Mutating a minibinder against a TfoX/Sxy family protein

The target was a TfoX/Sxy family protein from a Rhodobiaceae bacterium, with this sequence: MSEGFQAYLEDLFAGVPGISFRRMFGGTGIFRDGVMIALVVSDVLYLKADDETAPRFEAEGKGPFFYSRKGKQVSLSYYEAPEALFEDTDTFRAWIDTATGVALAGQKDKRRKL

The starting binder had this sequence: MTYEEIIREAIEEFKKDGFNYEMKLKKDGDKFILDIIKDGSLTASEVAFMVDMSINQLYPDPSIIDKLDIIVKDQ

This is the structural model for those sequences.
Amino acid sequence: MSEGFQAYLEDLFAGVPGISFRRMFGGTGIFRDGVMIALVVSDVLYLKADDETAPRFEAEGKGPFFYSRKGKQVSLSYYEAPEALFEDTDTFRAWIDTATGVALAGQKDKRRKL
Amino acid sequence: MTYEEIIREAIEEFKKDGFNYEMKLKKDGDKFILDIIKDGSLTASEVAFMVDMSINQLYPDPSIIDKLDIIVKDQ
Repeated sequence: MSEGFQAYLEDLFAGVPGISFRRMFGGTGIFRDGVMIALVVSDVLYLKADDETAPRFEAEGKGPFFYSRKGKQVSLSYYEAPEALFEDTDTFRAWIDTATGVALAGQKDKRRKL
Repeated sequence: MTYEEIIREAIEEFKKDGFNYEMKLKKDGDKFILDIIKDGSLTASEVAFMVDMSINQLYPDPSIIDKLDIIVKDQ
């Protein structure tokens, strides 16, 4: 992630409690209270999504992050952030809170196996 | 560097980023199997992605990932 884009995102996230950036090979993970809610690859921000929230991204023309492994496309449940997210603080917070809810719901589903 | 050495270096870099998962690398002929036991901080797909990206950043050679099976389980 470029220095300029990192500073920009840090400013955007400054009002959101519990945020930490973790630099990783190939990208940067954005965590809220220890749970990953966003991913940055090649200066593109992706937000955690699920089947219920993905249509909102698709309505803005945004798709999931994917990469090639063994000749197959492998997707993650992270969708490219719509441009509108970057233009308005209230919109930004709403999208981040939605991604947070998706990440937390994913953790609950792992606790039960009958 | 051999493929095995590259994979082991990527594992060490992954752990330096704070993901202290139990990871066991095995050879199976000309292929490799990486067994990972994760905690709840990432999903299995996220863990596999981060390992793949660590390998690609160290050595951008697609043949390594082609020979590597990653198996991720919860603790």

Every structure and binding effect here was a computational prediction, a plausible guess rather than a measurement.

The first candidate carried the binder mutations M53L, L68G and I70W, and there was reason to expect much weaker binding than from the starting design, the initial reference. M53 had rested against the target's G26 and Y67, L68 had made backbone hydrogen bonds to the target's R69 and K70, and I70 had grazed that same arginine. The mutant could not be placed reliably on the target, so no single mutation could be blamed.

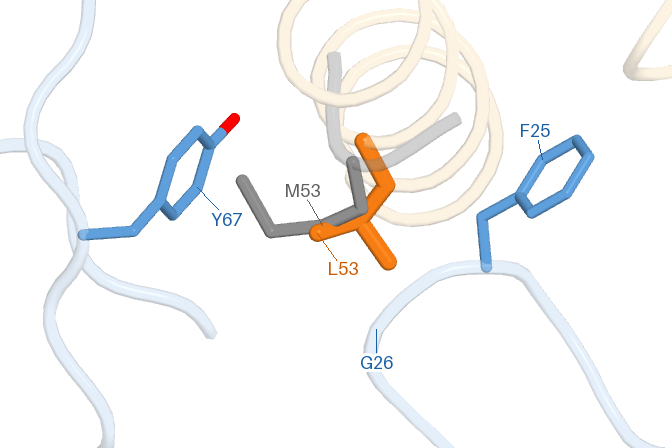
M53L near the target's F25, G26 and Y67, with the old side chain in gray, the new one in orange and target residues in blue. Only one of the repeated predictions is pictured each time, with dashes for its possible hydrogen bonds; the description keeps to bonds found in a majority of the models.

Next came I65R, best thought of as neutral for predicted binding. The isoleucine, in the binder's third helix, had leaned on the target's R69, whereas the arginine hydrogen-bonded to the backbone of the target's S68. One contact apparently paid for the other, and the reference stayed.

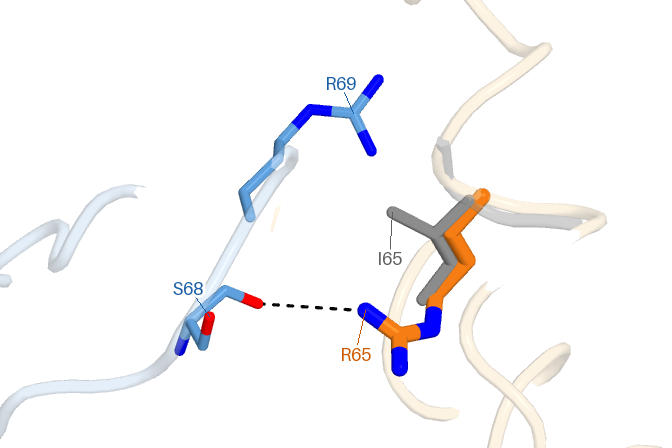
I65R beside the target's S68 and R69.

With S45E, predicted affinity stood above that of the reference. The serine, in the binder's second helix, had only brushed the target's L76. The longer glutamate reached the target's V74 and formed a salt bridge with its R112, which presumably outweighed the nearby negative charge of its D109. The binder's S41 also gained a backbone hydrogen bond with the target's M36. This candidate became the reference.

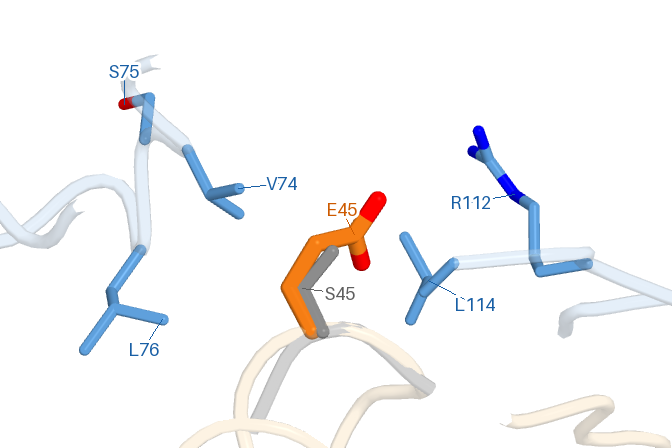
S45E with the target's V74, L76, R112 and L114.

For I65L, there was reason to expect weaker binding. Leucine touched the target's R69 just as isoleucine had, so the local contacts did not explain the drop. Elsewhere, the binder lost backbone hydrogen bonds from S41 to the target's M36 and from L68 to the target's K70. The mutation was dropped.

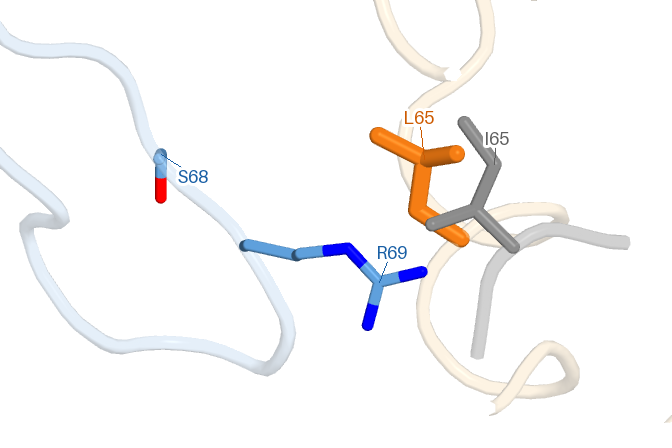
I65L beside the target's S68 and R69.

The combination of F19R, K38R and L68E amounted to a large predicted downgrade. The binder's F19 had lain in a loop against the target's R22, M24 and F31, L68 had supplied backbone hydrogen bonds, and K38 had had no stable partner. No dependable complex emerged. Replacing a ring with a positive charge beside the target's R22 was one possible cause, but it was never tested alone.

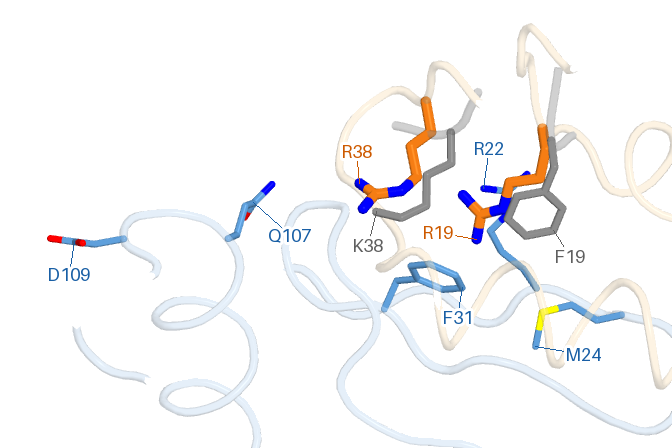
F19R and K38R with the target's R22, M24, F31, Q107 and D109.

After F19Q, A48M and M53Y, modelled affinity stood far below the reference. Glutamine 19 hardly reached the target's R22 and M24, and had no contact with its F31. Methionine 48 met the target's R69, where alanine had met L114. Tyrosine 53 added the target's G26 and V41 to an existing contact with F25, but the binder's E45 lost its salt bridge. The new contacts apparently did not cover the losses.

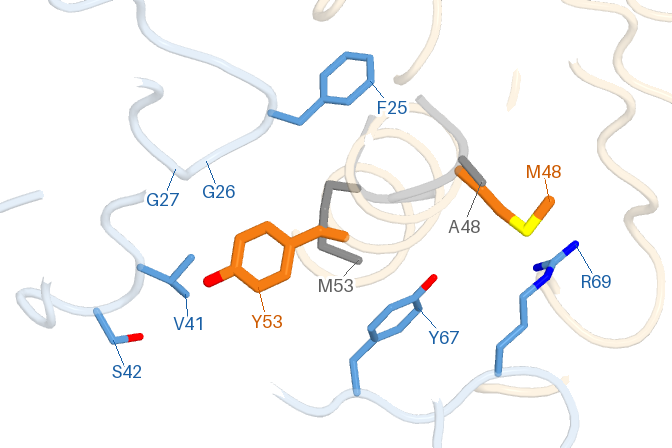
M53Y and A48M with the target's F25, G26, V41, Y67 and R69.

V72Q gave reason to expect much weaker binding. V72, in the binder's third strand, had paired backbone to backbone with the target's R112, while glutamine only skimmed the target's K110, R111 and R112. Any side chain leaves those backbone groups available, but valine's branched shape favors strands, so it may have held them in position.

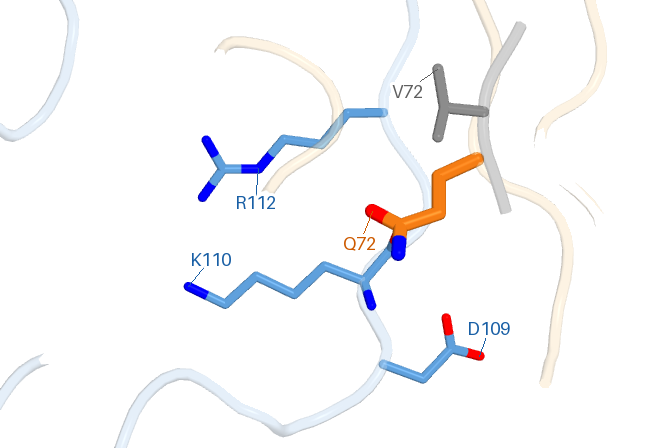
V72Q near the target's D109, K110 and R112.

Together, A48V, I65V and D69T were a downgrade to predicted binding. Valine 48 touched the target's R69 instead of L114, and valine 65 touched both its R69 and K70. The binder's D69 had formed salt bridges with the target's K70 and K113, which uncharged threonine could not replace. That loss was a reasonable suspect, though the other mutations may have contributed.

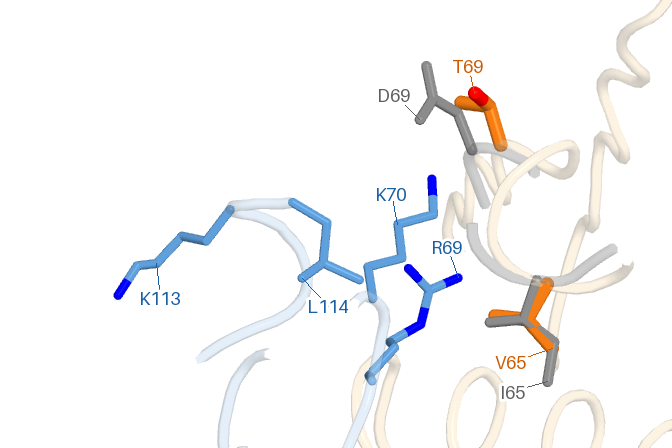
D69T and I65V with the target's R69, K70, K113 and L114.

Predicted affinity after E46D stood far below the reference. The glutamate, in the second helix, had touched the target's M36, hydrogen-bonded to its Y78 and formed a salt bridge with its K48. Aspartate kept only the contacts with Y78. It has the same charge but is one carbon shorter, which suggested that reach mattered here.

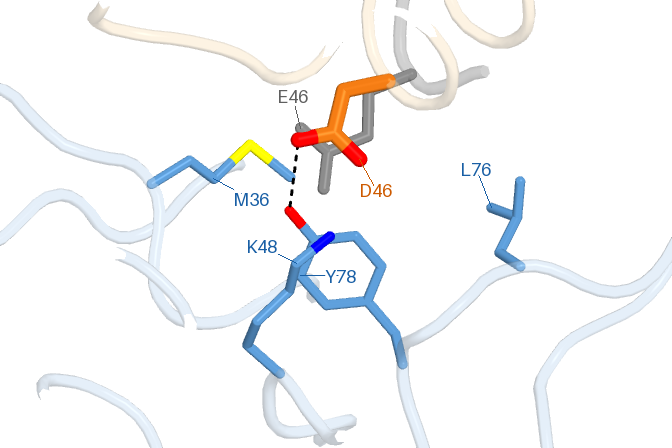
E46D with the target's M36, K48, L76 and Y78.

With F49N, D52W and I71E, there was reason to expect far weaker binding, and no trustworthy placement was found. The binder's F49 had nestled among the target's F65, Y67 and L76. D52 had hydrogen-bonded to the target's Y67 and paired with its R69, and I71 had lain along the target's R111 and K113. Two nonpolar side chains and a salt-bridging acid went at once, so their effects could not be separated.

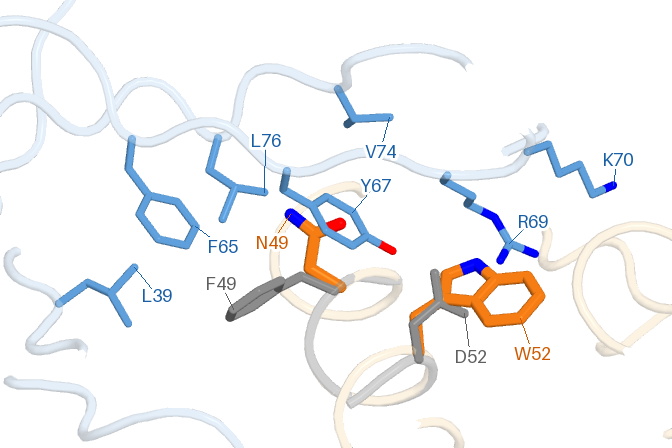
F49N and D52W, laid onto the earlier design's pose, with the target's F65, Y67, R69 and L76.

F49L on its own was a large downgrade to expected binding. Leucine still touched the target's F65, Y67 and L76, but the binder's S41, A44 and E45 all lost contacts. Being nonpolar was apparently not enough. A broad, flat ring probably filled this aromatic site better and kept the second helix seated.

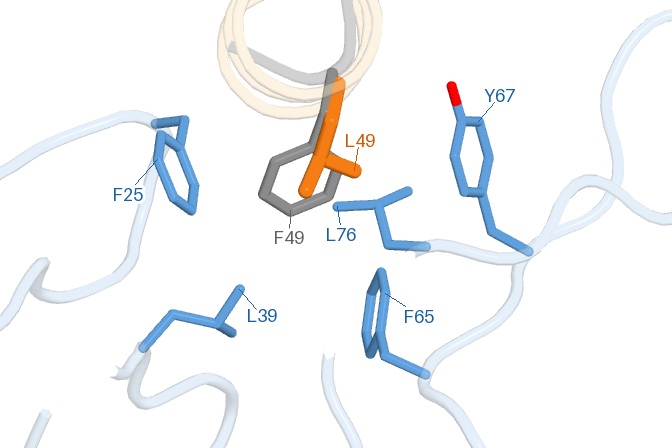
F49L among the target's F25, L39, F65, Y67 and L76.

E46R, F49N and I65L left predicted affinity far below the reference, with no credible bound arrangement. The candidate reversed the charge that had paired with the target's K48, removed the ring beside the target's F65 and Y67, and repeated a mutation that had already fared poorly. Any of these could have contributed.

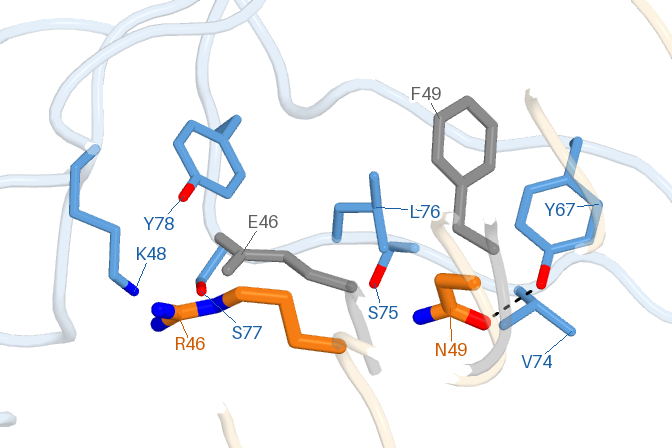
F49N and E46R with the target's K48, Y67, L76 and Y78.

There was reason to expect that E46Y weakened binding. Tyrosine gave up the glutamate's links to the target's K48 and Y78. It lay instead against the target's M24, M36, L39 and L76 and hydrogen-bonded to the backbone of its F25. Those contacts may explain why it fared less badly than aspartate, but both variants lacked the salt bridge and neither was kept.

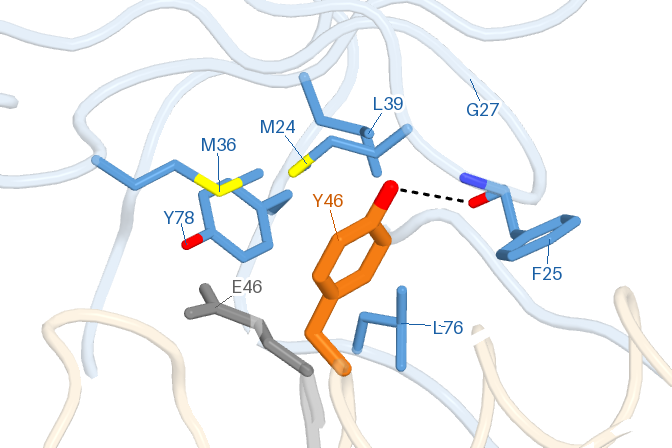
E46Y with the target's M24, F25, M36, L39, L76 and Y78.

F19Y was an upgrade to predicted binding. The ring stayed against the target's R22 and M24, left its F31, and gained a hydrogen bond to the backbone of its R23. Tyrosine seemed to suit this partly polar spot by adding a hydroxyl while keeping the ring that arginine and glutamine had lacked. The binder's F14 also met the target's F25, and F49 reached the target's M24 and G26. This candidate became the reference, carrying S45E and F19Y.

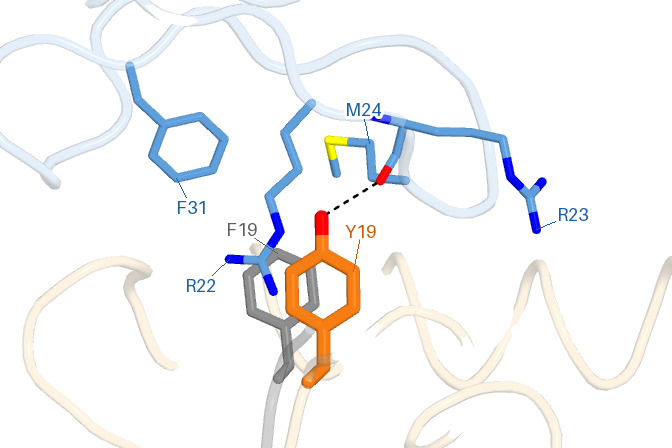
F19Y with the target's R22, R23, M24 and F31.

After L68Q, computed affinity stood far below the reference. Of leucine's backbone hydrogen bonds to the target's R69 and K70, only the latter survived, and the binder's S41 and A44 lost contacts too. Since this third-strand residue bound through its backbone, the leucine side chain may have served to support the binder's own fold. That would also fit the poor candidates containing glycine or glutamate here.

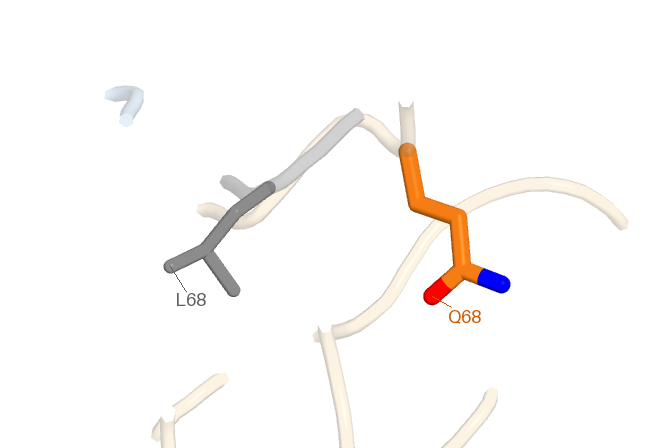
L68Q, with the old binder laid onto the new pose and no target residue close enough to draw.

D17N, D35E and F49Y together gave reason to expect stronger binding. Asparagine 17 stayed against the target's F25 but lost aspartate's salt bridge with the target's R23. Position 35 had no lasting target contact before or after. Tyrosine 49 kept the ring's contacts with the target's M24, G26, F65, Y67 and L76, and replaced a backbone hydrogen bond to Y67 with a bond to the backbone of G26. It was a tempting explanation, but no candidate isolated it. All three mutations entered the reference.

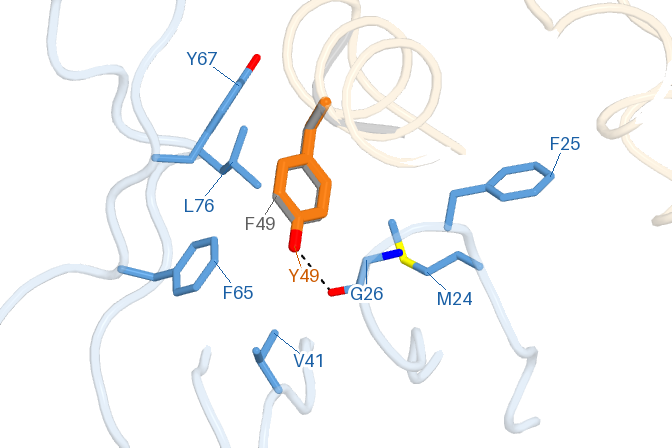
F49Y among the target's M24, F25, G26, F65, Y67 and L76.

S54W came out as a large downgrade to modelled binding. Both serine and tryptophan touched the target's F25, but the binder's Y19 and Y49 lost the target's M24, and its M50 lost F25. The bulky ring probably crowded an already occupied patch and pushed its neighbors away. The serine stayed.

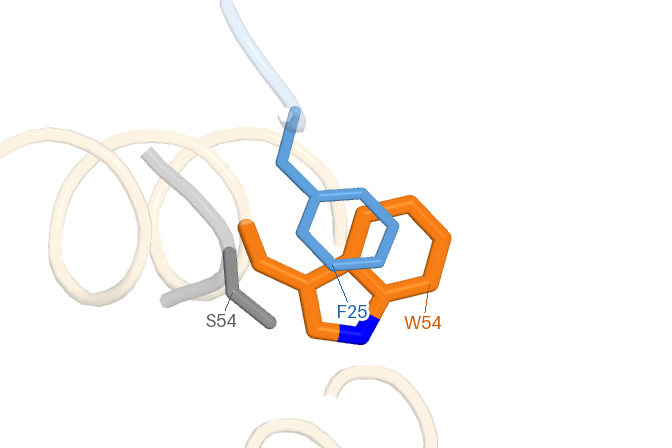
S54W beside the target's F25.

With E13Q, predicted affinity stood about level with the reference. Glutamine, in the first helix, rested against the target's F25 as glutamate had, suggesting that this contact did not depend on charge. The mutation was not carried forward.

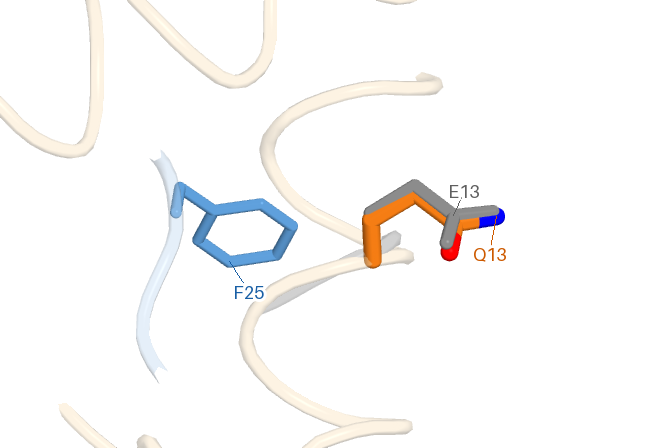
E13Q beside the target's F25.

The best design overall thus carried D17N, F19Y, D35E, S45E and F49Y. It had a confidently modelled interface and was predicted to bind far better than the starting design.

Its sequence was: MTYEEIIREAIEEFKKNGYNYEMKLKKDGDKFILEIIKDGSLTAEEVAYMVDMSINQLYPDPSIIDKLDIIVKDQ

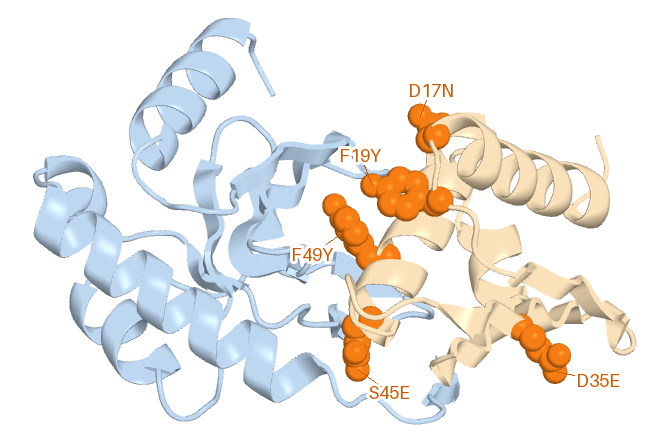
The final complex, with the target in pale blue, the binder in pale orange and the side chains that differ from the start as orange spheres.

The predictions favored a binder whose second helix carried the middle of the interface. Position 49 called for an aromatic ring among the target's M24, G26, F65, Y67 and L76. Glutamate was preferred at 45 and 46, where it reached the target's R112 and K48 respectively. The binder's D52 and D69 paired with the target's R69, K70 and K113, though neither was tested alone.

On one flank, the predictions favored tyrosine at binder position 19, offering both a ring and a hydrogen bond, and a small residue at 54, where several binder side chains already surrounded the target's F25. On the other, they favored keeping L68 and V72 in the third strand, whose backbone bonded to the target's R69, K70, R112 and L114. Glutamine at 13 and arginine at 65 were tolerated, although leucine at 65 was unfavorable.

The changes to avoid, by these predictions, were shortening or removing the acid at 46, losing the ring at 49, putting a bulky residue at 54, and placing a polar side chain such as glutamine at 68 or 72.